The target is the baseplate megatron protein TIM-barrel domain-containing protein from unclassified Wolbachia.

Target sequence: MEGVTVTYAADWSEYHSYDGWYNMDELWSSQYIDVVGIDAYSPLTDGPEPPFSYAAEDVIDGWSSGVGYDYFYDYSKSVPEKVKYNDSRYAWKNIAKWWSEAQINPDGSKTKWQPKMKKIWFTEYGFPSMNGCTNEPNVFVDKNSIESKYPRYSNGEVSFLAQKIAIEGTLRKWQNSEMVEKIFLWA

Starting minibinder sequence: RRLIMKLVVVMKDEDGREVAYRVDVYDNGDGTYSADAYTRVATLSPDQVSVDNDLRLDLLGVTIDLR

This is the structural model for those sequences.
Amino acid sequence: MEGVTVTYAADWSEYHSYDGWYNMDELWSSQYIDVVGIDAYSPLTDGPEPPFSYAAEDVIDGWSSGVGYDYFYDYSKSVPEKVKYNDSRYAWKNIAKWWSEAQINPDGSKTKWQPKMKKIWFTEYGFPSMNGCTNEPNVFVDKNSIESKYPRYSNGEVSFLAQKIAIEGTLRKWQNSEMVEKIFLWA
Amino acid sequence: RRLIMKLVVVMKDEDGREVAYRVDVYDNGDGTYSADAYTRVATLSPDQVSVDNDLRLDLLGVTIDLR
């Protein structure tokens, strides 16, 4: 159809790499995909434990820091352990780095991705109206769903303020971005 | 049937307004495919989004154009 824009909605870390392989870059560079699509439920904070304190600036900073950017959690132990990334190319939350650079697979081959070749849409985005929502934005409380649970460190209290601050910080982070062009809210 | 693809599709309606769909594509297992399409509620610019204490669940399905 003329004037139609199409993207694939990748899960929040799926767009990037797996075991160092950027297999999704073949999709992103395809003539049939107009933009990069990411269901961007990235963690933006990593605490605090209650009582919670939220500022939009923490959310803004969280898009370029913390879990998935500076470190990841190693769940092979009974208490998950923070592990710093040795190489920032593996930091899947560093979307700008992936977007602005050519990717090299572990075998030394380049992918078909050209730096900045396509805009990005956050094809799904949102926060539950709950304290701690920025720790795990992909966690939604739905009393009719078996998958309903609280975000990490949340005591389950409703917080429209936390949700508001998370959305405000995200809009401030990405407004006027050369990279991210649209956000599709899923509340 | 098996979900194989999640798409977002944006086009113009008869009035030139932007319309966005979330599209789930299924493999039916018999050489055919089916799709479910879900329309978005509205498209807003950032300056149309109120970020005050009455921000509610009724933002479900809203699209924000960052340009």

All structures and binding effects described here are predicted by computer, not measured in a laboratory.

What does pairing V8→Q with L66→Q do to the binder's affinity for the target?

Result: Lowers it, as predicted against the parent sequence, meaning the best design so far. Binder position 8 stops packing against target W121 and F184, while position 66 trades much of its packing for hydrogen bonds. Both sites may prefer nonpolar side chains, but neither mutation is tested alone.

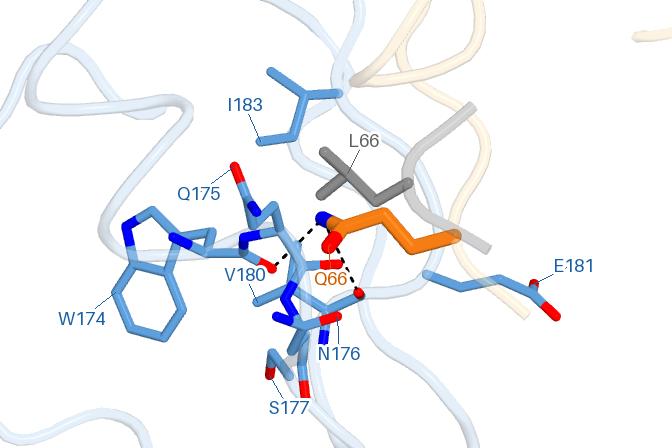
Binder L66→Q (old side chain gray, new orange) with target W174, V180 and I183 (blue). Here and below, any dashes link polar atoms that lie close in one sampled model; a bond that most other predictions lack is treated as absent in the text.

Is the L7→R, L55→I variant a weaker or stronger partner for the target?

Result: Much weaker, the prediction suggests. In the parent sequence, L7 rests on target Y8, and L55 on target K164 and I167. The variant cannot be placed reliably, so the cause is unclear.

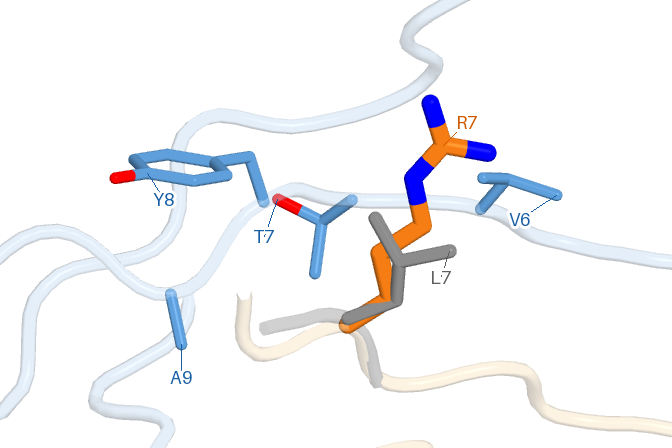
Binder L7→R with target V6, T7, Y8 and A9.

True or false: the R22→W variant would outperform the parent sequence in binding the target.

Result: False, it is predicted to underperform. Tryptophan gives up a salt bridge to target D39 for packing against target F184 and a hydrogen bond to the target's T123 backbone. Binder K6 also switches a salt bridge from target D11 to E124. In this setting, the exchange seems unfavorable.

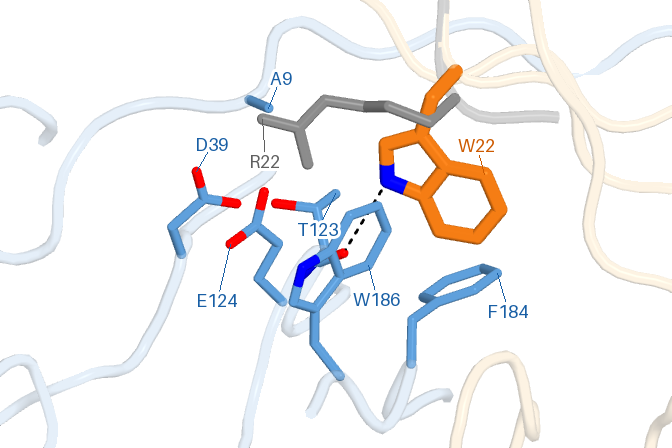
Binder R22→W with target D39, T123 and F184.

Can you tell whether D65→E improves or worsens binding?

Result: Worsens it, as computed. The longer glutamate keeps the salt bridge to target K182 and adds packing there, so the contacts do not explain the loss.

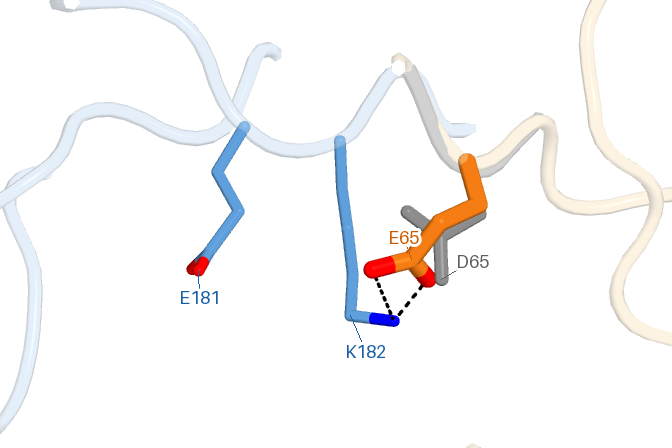
Binder D65→E with target E181 and K182.

What do R22→K and I64→D together do to affinity?

Result: Predicted affinity falls sharply, and no reliable pose emerges. In the parent sequence, R22 pairs with target D39, and I64 lies against target L171 and L185. Placing a charge beside those leucines is plausibly costly, though the lysine may share the blame.

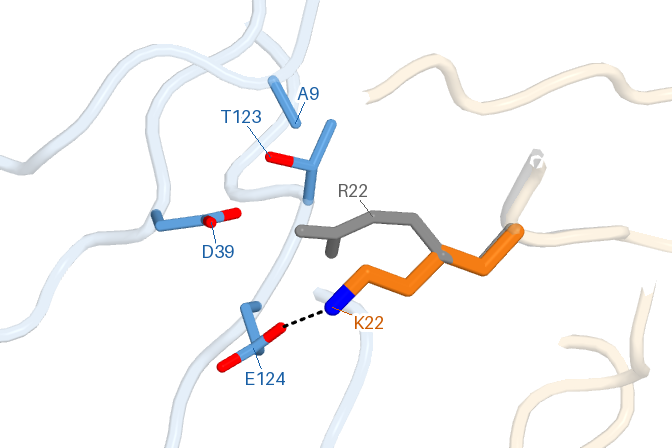
Binder R22→K with target D39, T123 and E124.

Is the R40→Q variant a weaker or stronger partner?

Result: Stronger in the prediction, and it becomes the parent sequence. This binder loop residue keeps its hydrogen bond to the backbone of target L185, but its packing moves from target F184 to W186. The binder repositions, and its V10 leaves target F184. A shorter, neutral side chain may fit this aromatic patch more easily.

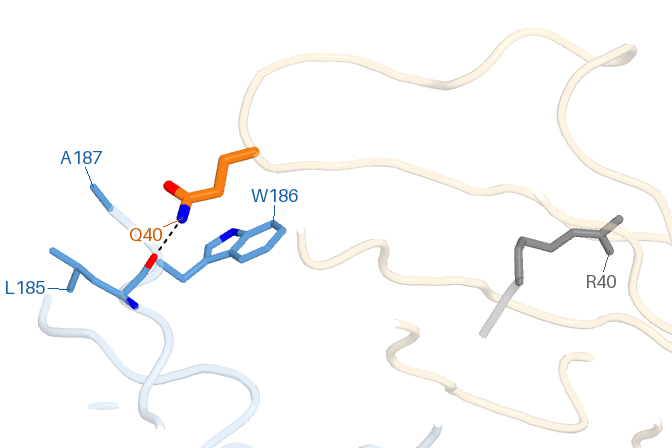
Binder R40→Q with target L185, W186 and A187, the old binder overlaid on the new pose.

True or false: R22→W with N53→D would bind better than the parent sequence.

Result: False, weaker binding is expected. Binder D53 gains a salt bridge to target K164, but position 22 loses those it now makes with target D39 and E124. The pose moves, and binder Q40 loses target L185 and W186. These losses may outweigh the gains.

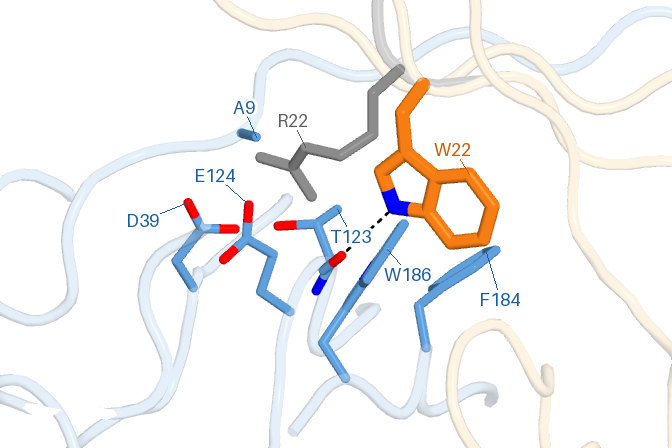
Binder R22→W with target D39, E124 and W186.

Do K6→V and L7→I together improve or worsen binding?

Result: They worsen predicted binding. Binder position 6, in the first strand, loses its salt bridge to target D11 and its backbone hydrogen bond with target A9. Position 7 only grazes the target before and after, so losing the lysine seems the likelier cause.

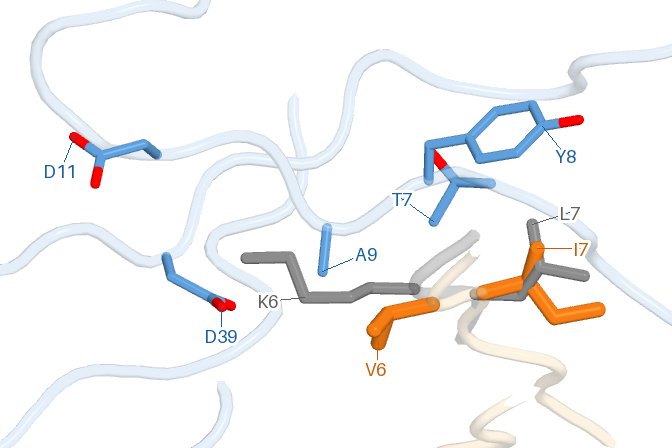
Binder K6→V and L7→I with target Y8, A9 and D11.

What does combining M11→L with D65→I do to affinity?

Result: It greatly lowers computed affinity. In the parent sequence, M11 sits against target V4, while D65 now just brushes target Y32. Without a dependable structure for the variant, the drop is unexplained.

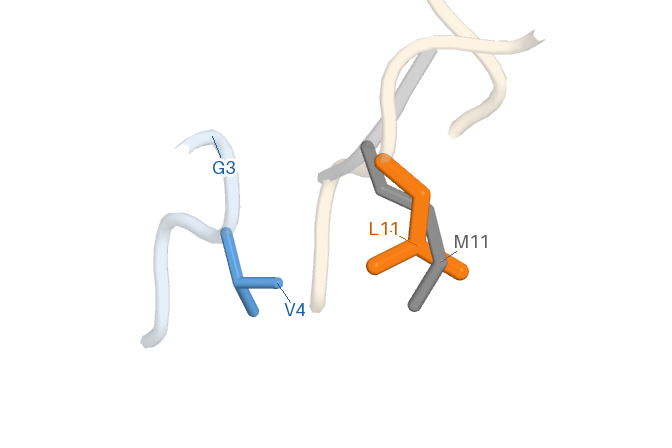
Binder M11→L with target G3 and V4.

Does R22→W alone make the current parent sequence a weaker or stronger partner?

Result: Far weaker, as modelled. Tryptophan reaches target F184 but forfeits salt bridges to target D39 and E124 and packing with target W186. The binder shifts and its Q40 again loses target L185 and W186, suggesting that the bulky ring disturbs neighboring contacts here.

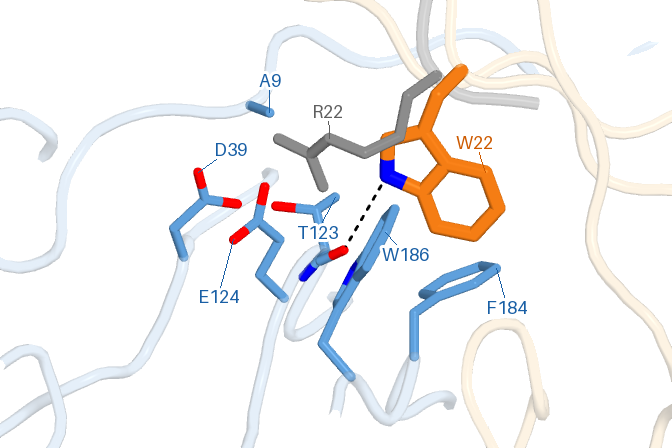
Binder R22→W with target D39, E124, F184 and W186.

True or false: the Y38→V variant would outperform the parent sequence.

Result: False, it is predicted to bind far less well, with no trustworthy pose. Binder Y38, in the third strand, leans on target W186, and valine is probably too short to replace that aromatic contact.

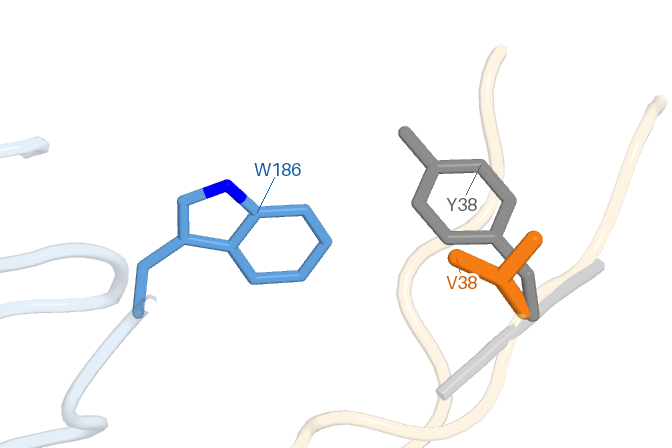
Binder Y38→V with target W186.

Can you tell whether V8→W with Q40→M improves or worsens binding?

Result: Predicted binding worsens greatly, and the pose becomes uncertain. Tryptophan may crowd the spot where binder V8 meets target T123, and methionine lacks the amide with which binder Q40 can hydrogen-bond to target L185. Either could be responsible.

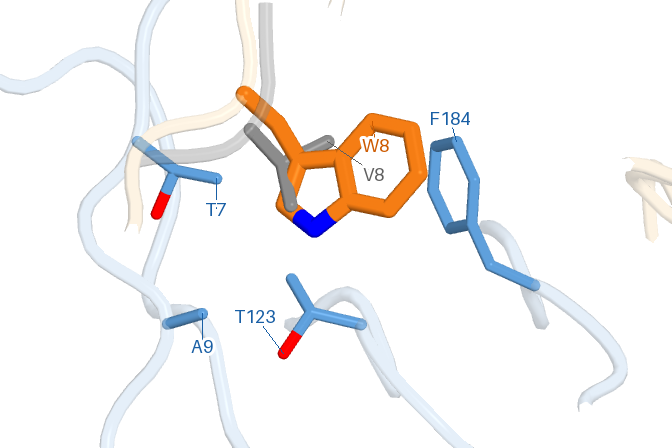
Binder V8→W with target T7, T123 and F184.

What do Q48→E and D65→P do to affinity?

Result: They raise predicted affinity, and both enter the parent sequence. Binder loop position 48 has no lasting target contact before or after. In the binder's last strand, P65 settles against target Y32 and I64 gains packing with target V4, while the binder's R67 backbone hydrogen-bonds to target Y32. The rigid proline may seat this end better, though its effect is not isolated.

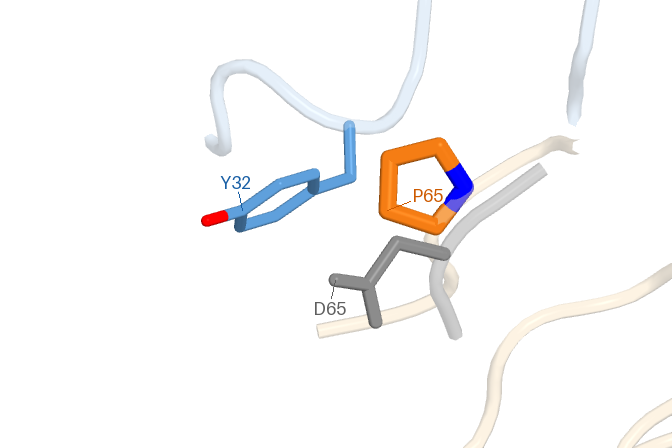
Binder D65→P with target Y32.

Is the K6→N variant a weaker or stronger partner?

Result: Much weaker, by prediction. Asparagine keeps the backbone hydrogen bond with target A9 but loses the salt bridges to target D11 and D39, and binder Q40 loses a hydrogen bond to target A187. Positive charge appears important beside these acidic residues.

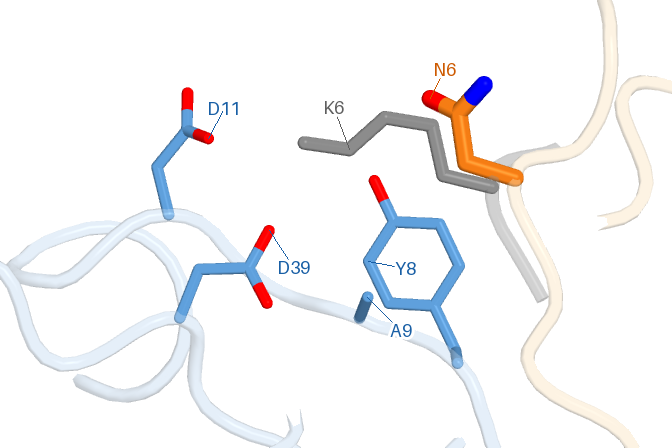
Binder K6→N with target A9, D11 and D39.

True or false: K6→I with R67→V would outperform the parent sequence.

Result: False, it is expected to underperform. Binder V67 retains the backbone hydrogen bond to target Y32, but binder I6 makes no salt bridges and hardly reaches the target. The missing lysine is again the likelier explanation.

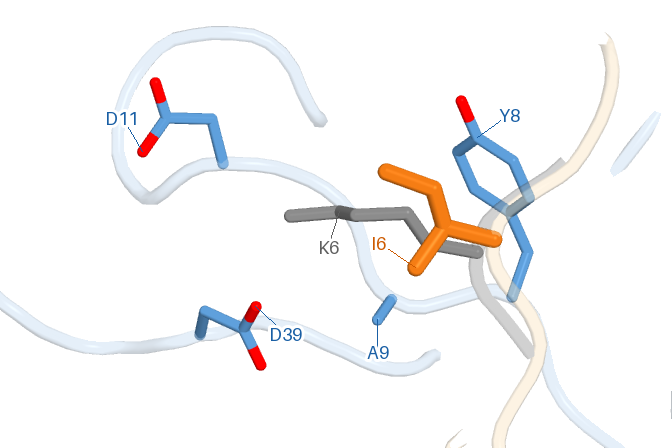
Binder K6→I with target A9, D11 and D39.

Does L7→F with P65→L improve or worsen binding?

Result: It greatly worsens modelled binding. Binder F7 gains packing with target Y8, but binder L65 loses target Y32. The pose changes, separating binder I64 from target V4 and breaking binder Q40's hydrogen bonds to target L185 and A187. This fits a positioning role for proline without proving one.

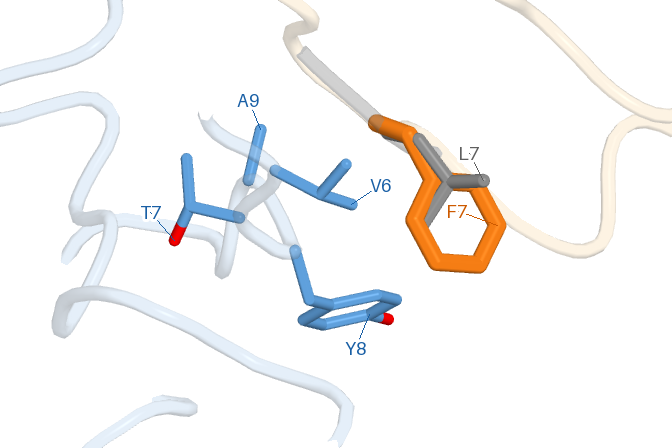
Binder L7→F with target V6, T7, Y8 and A9.

What does V9→N with R67→D do to affinity?

Result: Predicted affinity drops steeply, leaving no credible pose. Asparagine may spoil the nonpolar contact between binder V9 and target V6, though the charge reversal at the binder's end, beside target Y32, could also matter.

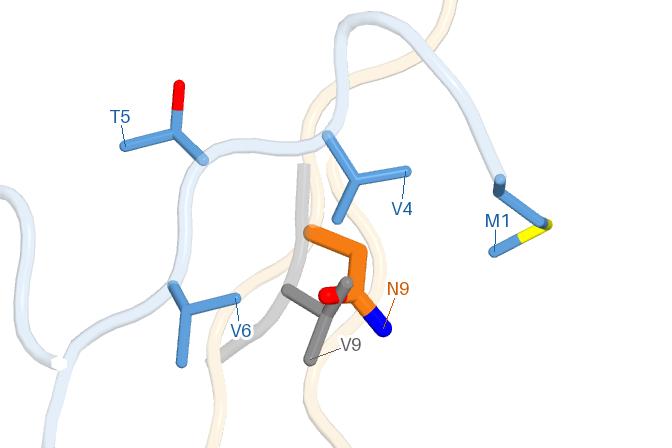
Binder V9→N with target V4, T5 and V6.

Is the R22→W, R67→M variant a weaker or stronger partner?

Result: Stronger, as computed, and both mutations are kept. Binder W22 loses the salt bridges to target D39 and E124, but keeps contact with target T123 and W186 and adds F184. Binder M67 preserves the backbone hydrogen bond to target Y32. Binder K6 loses target D11, and binder Q40 loses target A187 while holding L185 and W186. This background may accommodate the ring better, or methionine may help; the contacts do not settle which.

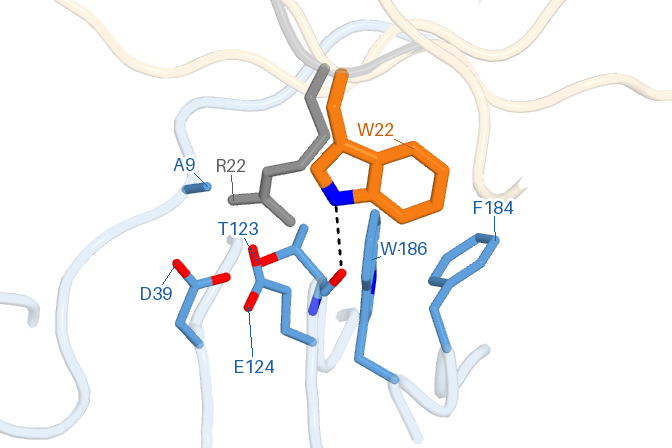
Binder R22→W with target T123, F184 and W186.

That variant is the best overall. It carries R22→W, R40→Q, Q48→E, D65→P and R67→M, and is predicted to bind far better than the start, with a confidently modelled interface.

Final sequence: RRLIMKLVVVMKDEDGREVAYWVDVYDNGDGTYSADAYTQVATLSPDEVSVDNDLRLDLLGVTIPLM

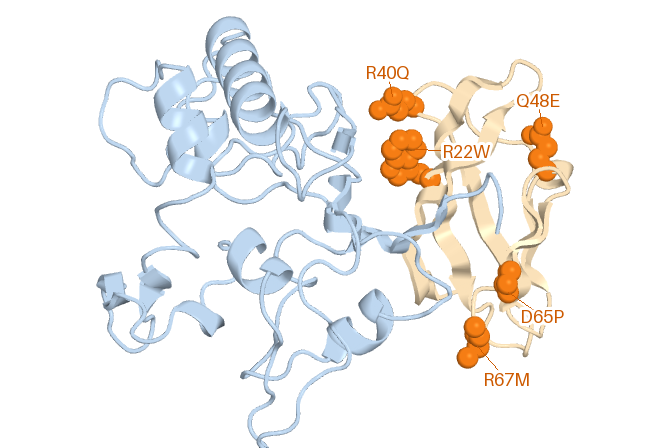
The final complex, with the target pale blue, the binder pale orange and side chains that differ from the start as orange spheres.

The predictions favor a first binder strand whose backbone pairs with target T5, T7 and A9. Along it, they favor lysine at position 6, facing acidic target D39 and E124, and nonpolar side chains at positions 7 to 11. Around target F184 to W186, they favor an aromatic binder Y38 and a hydrogen-bonding binder Q40. Near the binder's end, I64 and P65 supply packing against target V4 and Y32.

Tryptophan at binder position 22 is favored only alongside E48, P65 and M67, and loses in every earlier setting. The clearest things to avoid are removing the binder's charge at position 6 and shrinking its Y38. Paired mutations also caution against polar residues at binder positions 8, 9 and 64, a bulky ring at 8, and replacing P65.